Side-chain changes in a minibinder against a peroxiredoxin

A cysteine, on a loop just ahead of a helix that begins with proline, marked this site on a peroxiredoxin family protein from an Armatimonadota bacterium. The site also took in neighbouring loops and the target's C-terminal tail.

Target sequence: MAALEPGSKAPDFALTATDGSTYRLSDLVKNGPVVLFFYKRECPVCQMAAPFMQKFEDAYSGSGFSILGIAQNEKEETIAFAREHGITFPVLLDSNGYKVSKAYGLTAVPTTFLVDSSGTIRHTVVSWSRPGLNAVSEAVAQLTQKPVVPISVEGDGAPDFRPG

The starting 85-residue minibinder: QFYYEFFENFSEEDLEEFEENMEEWFEVAREEYSPEEAEELLRQYLFNFLWNKFVFRGEMDPKELDEFYEEEFEEFLELYREENQ

Modelled complex:
Amino acid sequence: MAALEPGSKAPDFALTATDGSTYRLSDLVKNGPVVLFFYKRECPVCQMAAPFMQKFEDAYSGSGFSILGIAQNEKEETIAFAREHGITFPVLLDSNGYKVSKAYGLTAVPTTFLVDSSGTIRHTVVSWSRPGLNAVSEAVAQLTQKPVVPISVEGDGAPDFRPG
Amino acid sequence: QFYYEFFENFSEEDLEEFEENMEEWFEVAREEYSPEEAEELLRQYLFNFLWNKFVFRGEMDPKELDEFYEEEFEEFLELYREENQ
């Protein structure tokens, strides 16, 4: 099994967020690019990555862009993790059978996808990768016509790469 | 060098990946964490690795992994302690 590669059609899904609202990928991409951040609270690399992923929300929200967490934990654990790590973007629950995680071919968490408005995966970043996530941010900036904001820079305490 | 029964169903590639990750986990635990925090970090790394290998492949549900993990983590931790005398 391998994470879906750039150029693949992003599998559609509908999942419930921690606040009870429902999100459907095919509806969101009509408004703009979507970043999907797959994670689990027990993953140390996910714990490190979470505050960096918030930079997507801070930099690019408001232009049709969305970032969604796809969490593999139950609701209450997911709410607690978001509070602990400063996540304010919507987090959806994939804990009942991990169907979306499996459809996307996950081999590790964290895994990040960028889906463009055509529903095509533009980027896949398996594990933590500074150059990978910064490339996603550059693509989002271009697609939203906003200034680019690096997700991670040398000297910020994160490594260039760390397997999840 | 790791006790076998825990990994009986791993492929050669899975075992090699585990050993490479374990070396990095032990280094991070020694160099970046206090002794009080290092063992909890290793618990989280091992749990996450097993989750990726068994839960994503549909071979084990999360509750089954919790039970399996708790029986095996003590042996894994002893390996870390022996290497860091």
């Amino acid at each position: 099994m391998a994470a879906l590669e750039p150029g693949s059609k992003a599998p559609d899904f509908a999942l419930t967020a921690t606040d009870g609202s429902t999100y459907r990928l095919s509806d969101l991409v009509k408004n703009g690019p979507v970043v999907l951040f797959f994670y689990k609270r027990e993953c140390p690399v996910c714990q490190m990555a979470a505050p960096f992923m918030q930079k997507f929300e801070d930099a690019y929200s408001g232009s049709g862009f969305s970032i969604l967490g796809i969490a593999q934990n139950e609701k209450e654990e997911t709410i607690a993790f978001a509070r602990e790590h400063g996540i304010t973007f919507p987090v959806l629950l994939d804990s009942n059978g991990y169907k979306v995680s499996k459809a996307y071919g996950l081999t590790a968490v964290p895994t990040t996808f960028l889906v463009d408005s055509s529903g095509t995966i533009r980027h896949t970043v398996v594990s933590w990768s500074r150059p990978g996530l910064n490339a996603v941010s550059e693509a989002v900036a271009q697609l939203t016509q906003k200034p680019v904001v690096p997700i991670s820079v040398e000297g910020d305490g994160a490594p260039d790469f760390r397997p999840g | 060098q790791f006790y076998y029964e825990f990994f009986e169903n791993f492929s050669e590639e899975d075992l090699e990946e585990f050993e490479e990750n374990m070396e990095e986990w032990f280094e991070v635990a020694r160099e970046e964490y206090s002794p009080e925090e290092a063992e909890e970090l290793l618990r989280q790394y091992l749990f996450n690795f097993l989750w990726n290998k068994f839960v994503f492949r549909g071979e084990m549900d999360p509750k089954e992994l919790d039970e399996f993990y708790e029986e095996e983590f003590e042996e894994f931790l002893e390996l870390y302690r022996e290497e860091n005398q």

Every structure and every effect on binding described here came from computation, not experiment.

The first mutant changed binder Glu24 to Ile in helix 2, where the glutamate lay against Pro163 of the target's tail. In summary, the prediction was an improvement, and this became the running best. Ile24 kept the contact, and a hydrocarbon side chain probably suited the proline ring better than a charged one. Elsewhere, binder Tyr45 reached target Val45, while binder Phe56 left target Thr107 and Ala108.

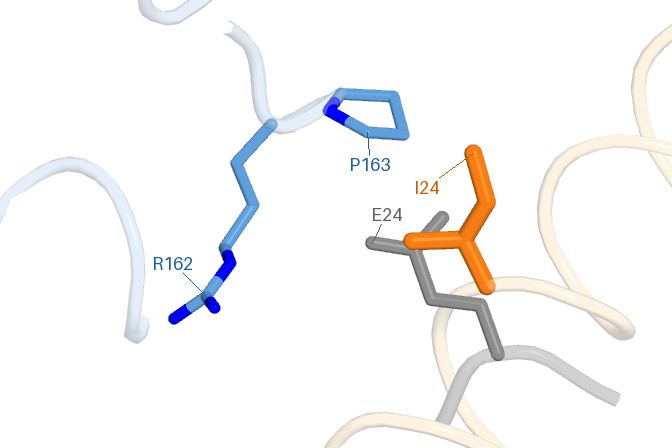
Glu24 to Ile, with the old side chain gray, the new one orange, and target Arg162 and Pro163 blue. Throughout, dashed lines are the polar contacts of just the one model drawn; only those that persist from model to model count as bonds in the text.

Next came Glu32 to Ala with Trp51 to Tyr. Glu32, in helix 2, formed a salt bridge with target Arg162, and Trp51, in helix 3, rested on target Lys40 and Tyr98. The pair was worth a look because it severely impaired predicted binding. The binder could not be placed reliably, and the mutant was dropped. Losing the charge pair, the broad indole surface, or both could have been responsible.

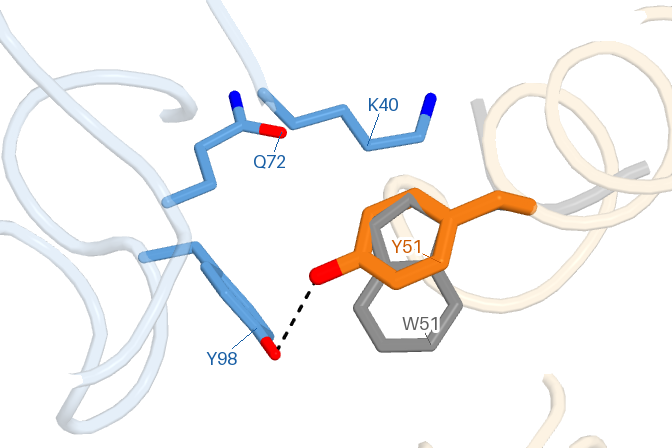
Trp51 to Tyr, with target Lys40, Gln72 and Tyr98.

Consider Tyr45 to Glu with Lys53 to Arg, both in helix 3. Tyr45 covered target Pro44 and Val45, while Lys53 only grazed target Thr107. Relative to the running best, predicted affinity was lowered, and neither change was kept. No dependable binding arrangement emerged. A carboxylate may have been a poor partner for that nonpolar patch, though the arginine could also have contributed.

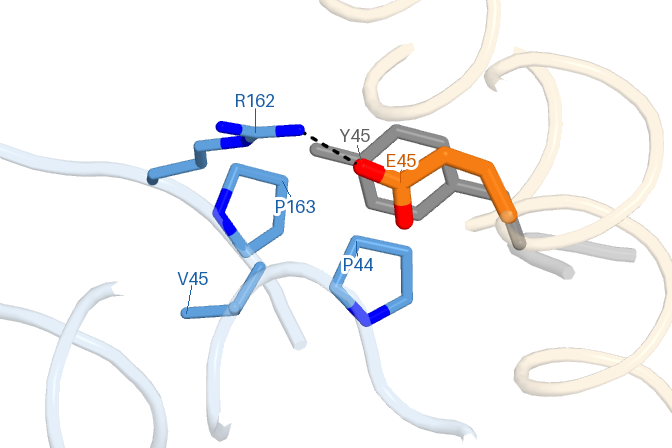
Tyr45 to Glu, with target Pro44, Val45, Arg162 and Pro163.

Gly58 to Asp added a side chain at a binder loop position that had no consistent contact with the target. Modelled against the target, this mutant showed a gain in affinity and became the running best. Asp58 formed a salt bridge with target Lys102. Since the change came alone, that new charge pair was the likely reason.

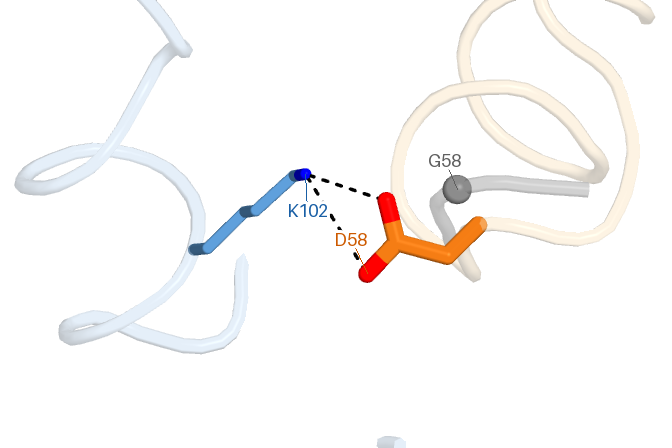
Gly58 to Asp, with target Lys102.

Trp25 to Arg, Glu32 to Asp and Tyr45 to Met came together. On the target, Trp25 brushed Pro163 and Gly164, Glu32 paired with Arg162, and Tyr45 lay over Pro44 and Val45. The predicted binding verdict was strongly unfavorable, and the running best stood. The complex was too uncertain to read. Plausibly the new arginine repelled target Arg162, the shorter acid reached it poorly, or the aromatic rings were missed.

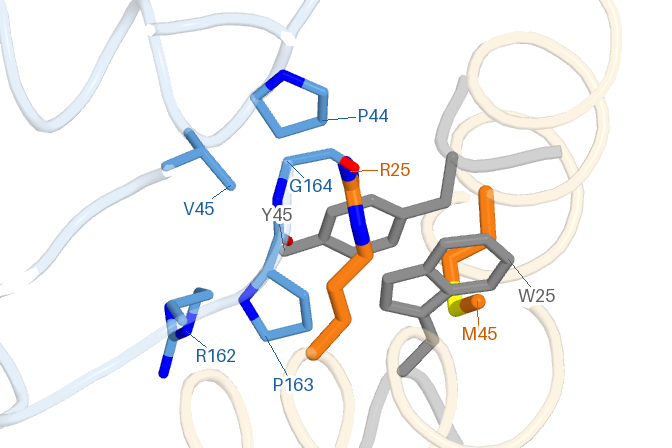
Trp25 to Arg and Tyr45 to Met laid onto the earlier design's pose, with target Pro44, Val45, Arg162, Pro163 and Gly164.

Another mutant combined Asn52 to Ser, Phe56 to Leu and Asp61 to Glu. Asn52, in helix 3, touched target Thr107 and Ala108. In the following loop, Phe56 met target Gln72, Tyr98, Ser101 and Leu106, while Asp61 had no regular partner. The computed result was an improvement, and all three were carried forward. Ser52 skimmed the target loop from Leu106 to Val109, Leu56 retained Gln72 and Tyr98, and Glu61 stayed unengaged. Binder Lys53 gained a hydrogen bond to the backbone of target Thr107, and binder Tyr45 met target Gly164. The smaller side chains at 52 and 56 may have let the binder settle better.

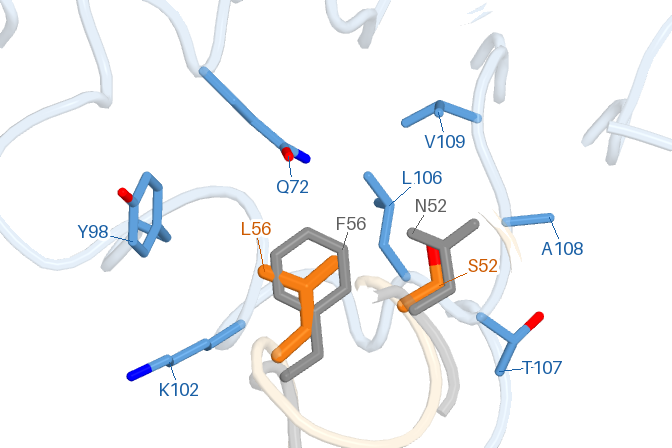
Phe56 to Leu and Asn52 to Ser, with target Gln72, Tyr98, Lys102 and Leu106 through Val109.

Asn21 to Leu, Tyr45 to Gln and Phe47 to Val altered residues that touched target Pro163, Gly164 and, faintly, Lys40, respectively. This set was of interest because it impaired predicted binding, and it was set aside. Leu21 stayed on Pro163 and Gln45 met target Pro44, but Val47 made no lasting contact. Binder Trp25 lost its packing against target Val45 and Arg162 and its hydrogen bond to the Pro163 backbone. Removing aromatic bulk from helix 3 perhaps loosened the fit.

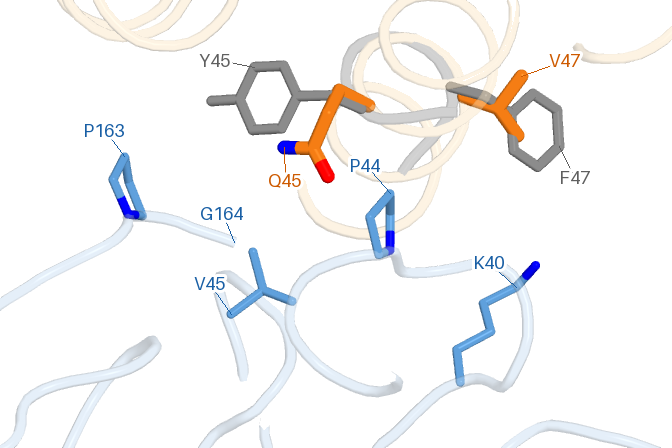
Tyr45 to Gln and Phe47 to Val, with target Lys40, Pro44, Val45, Pro163 and Gly164.

Take Ser52 to Val with Lys53 to Phe. The serine lightly touched target Leu106 through Val109, and the lysine bonded to the Thr107 backbone. Expected affinity was neither clearly raised nor lowered, so the running best stayed. Val52 packed against target Thr107, Ala108 and Val109, and binder Leu56 gained target Ser101 and Leu106, but Phe53 found no stable partner. Better packing may have offset the lost hydrogen bond.

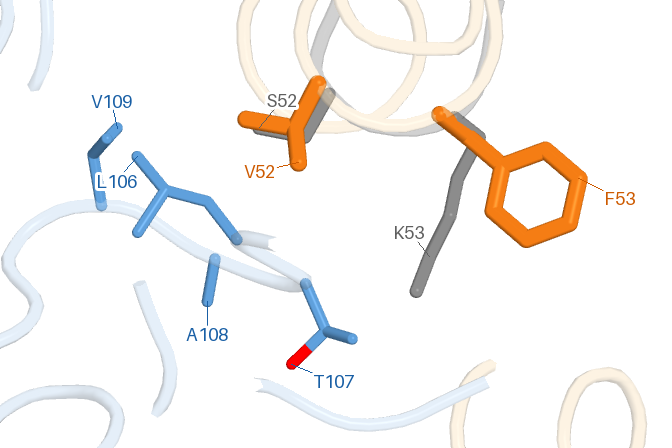
Ser52 to Val and Lys53 to Phe, with target Leu106 through Val109.

Glu32 to Leu and Asp58 to Thr replaced the acids that paired with target Arg162 and Lys102. Modelled against the target, the mutant showed a large loss in affinity and was discarded. It had no trustworthy placement. Neither new side chain could form a salt bridge, which probably explained the loss, though the share of each was unknown.

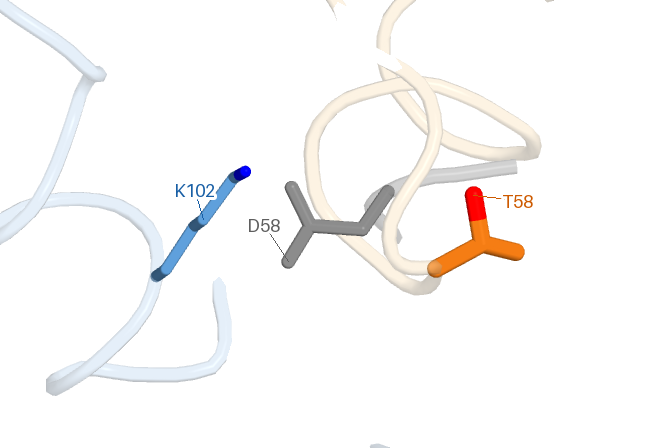
Asp58 to Thr, with target Lys102.

Trp25 to Met was tried with Leu56 to Asp. Trp25 lay against target Val45 and Arg162 and bonded to the Pro163 backbone, while Leu56 rested on target Gln72 and Tyr98. The computed verdict on binding was strongly unfavorable, and both were dropped. The binder's position was uncertain, but methionine lacks the indole's hydrogen-bond donor, and aspartate is costly to bury against an aromatic ring. Either could have mattered.

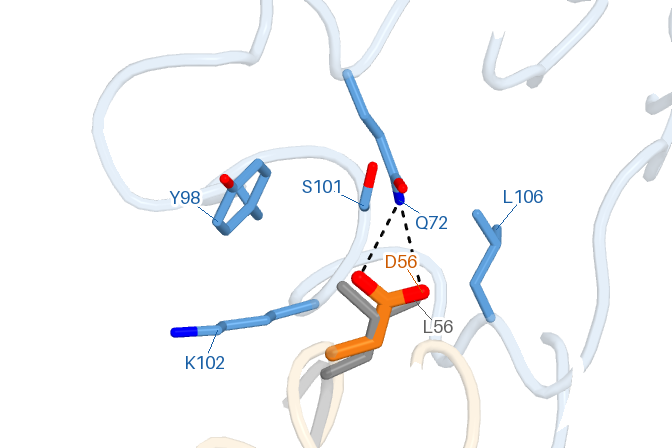
Leu56 to Asp, with target Gln72, Tyr98, Ser101, Lys102 and Leu106.

Ser52 to Glu and Val55 to Gly changed the end of helix 3, where the serine skirted the target's Thr107 loop and the valine leaned on target Tyr98. The prediction amounted to a major setback, leaving the running best in place. No reliable complex was obtained. Glutamate may have crowded a largely nonpolar loop with charge, while glycine removed a packing side chain and may have frayed the helix.

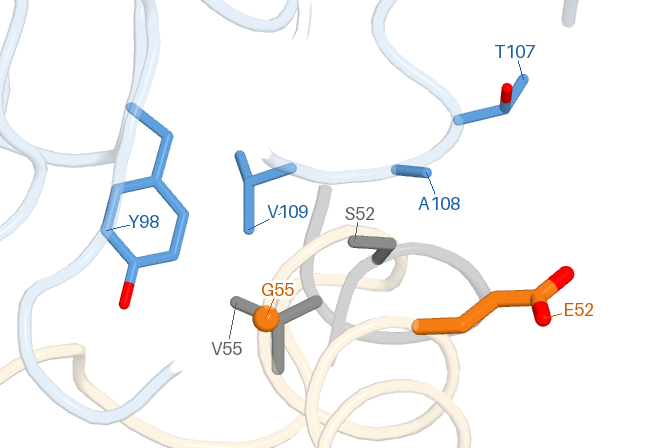
Ser52 to Glu and Val55 to Gly, with target Tyr98, Thr107, Ala108 and Val109.

Leu41 to Val and Asn48 to Thr lay earlier in that helix. Leu41 touched target Pro44, while Asn48 bonded to the backbone of target Glu42 and sat against the cysteine, Cys43. The pair deserved a look because it improved predicted binding, giving a new running best. Val41 held Pro44, Thr48 packed against Glu42 and Cys43 without the hydrogen bond, and binder Tyr45 returned to target Pro44 and Val45. Compact branched side chains seemed to suit this stretch. Binder Trp25 lost the same contacts as in the mutant carrying Gln45, so that loss alone did not decide an outcome.

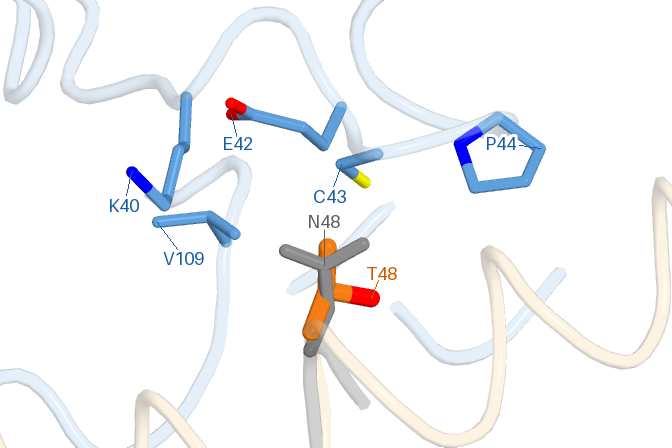
Asn48 to Thr, with target Lys40, Glu42, Cys43, Pro44 and Val109.

Consider Trp51 to Phe, where the indole lay on target Lys40 and Tyr98 and hydrogen-bonded to Gln72. Relative to the running best, predicted affinity was essentially unmoved, and tryptophan was retained. Phe51 kept the packing but lost the bond, and binder Leu56 slipped off Gln72. That bond therefore appeared dispensable, hinting that the earlier mutant with Tyr51 suffered from Ala32 or the tyrosine hydroxyl more than from a smaller ring.

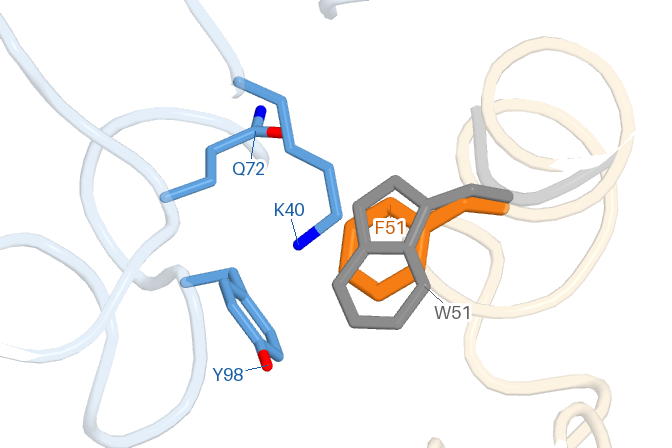
Trp51 to Phe, with target Lys40, Gln72 and Tyr98.

Val28 to Ile enlarged a helix 2 residue that rested on target Arg162. Modelled against the target, it gave no appreciable change in affinity and was not adopted. Ile28 made the same contact, so the extra carbon apparently added little.

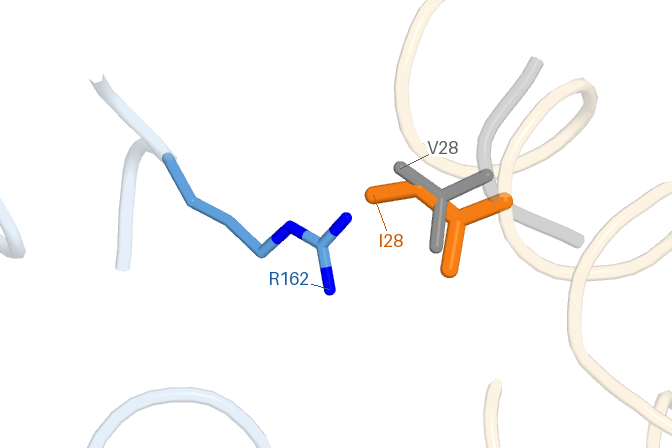
Val28 to Ile, with target Arg162.

Val28 to Ala came with Arg57 to Gln and Glu72 to Val. Val28 touched target Arg162, the loop residue Arg57 grazed target Met1 and Thr107, and binder Glu72, in helix 4, had no persistent target contact. The predicted binding verdict was favorable, and all three were kept. Gln57 hydrogen-bonded to the backbone of target Leu106, Ala28 scarcely reached Arg162, and Val72 remained unengaged. At the target's tail, binder Ile24 gained Phe161, Trp25 regained its bond to the Pro163 backbone, and Tyr45 bonded to Arg162. Binder Lys53 lost its bond to Thr107. The glutamine's new bond or the room left by alanine may have helped, but no change was tested alone.

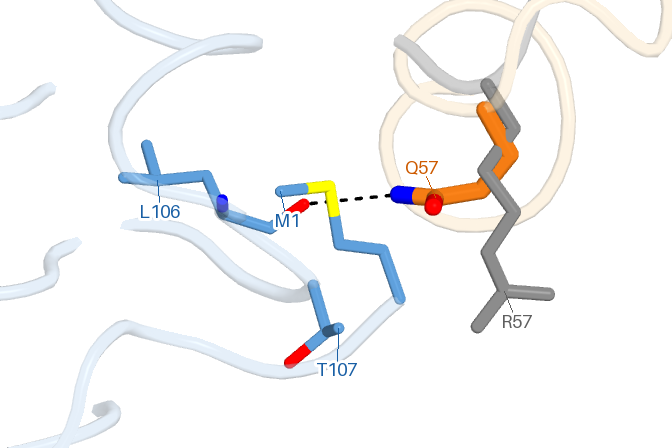
Arg57 to Gln, with target Met1, Leu106 and Thr107.

That mutant was the overall best, with a confidently modelled interface and predicted binding far better than at the start. Its sequence: QFYYEFFENFSEEDLEEFEENMEIWFEAAREEYSPEEAEEVLRQYLFTFLWSKFVLQDEMEPKELDEFYEEVFEEFLELYREENQ

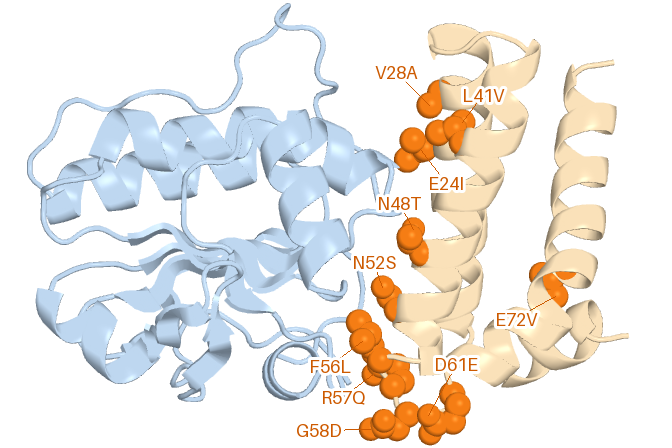
The whole final complex, with the target pale blue, the binder pale orange, and side chains that differ from the start as orange spheres.

Overall, the predictions favored a binder with acids at both ends of a largely nonpolar face: Glu32 for target Arg162 and Asp58 for target Lys102. Along the target's tail, they favored a hydrophobic Ile24 against Phe161 and Pro163, with Trp25 and Tyr45 supplying hydrogen bonds and the tyrosine also covering target Pro44 and Val45. Beside target Tyr98, they favored an aromatic ring at binder position 51 and a nonpolar residue at 56. Compact Val41 and Thr48 near target Pro44 and Cys43, and small Ser52 and hydrogen-bonding Gln57 along the target's Thr107 loop, had support only as parts of combinations.

Extra bulk at binder position 28 brought no predicted benefit. The combinations to avoid, by these predictions, were those that removed or shortened the acid at 32, gave up the aromatic rings at 25 or 45, or put a carboxylate at 45, 52 or 56.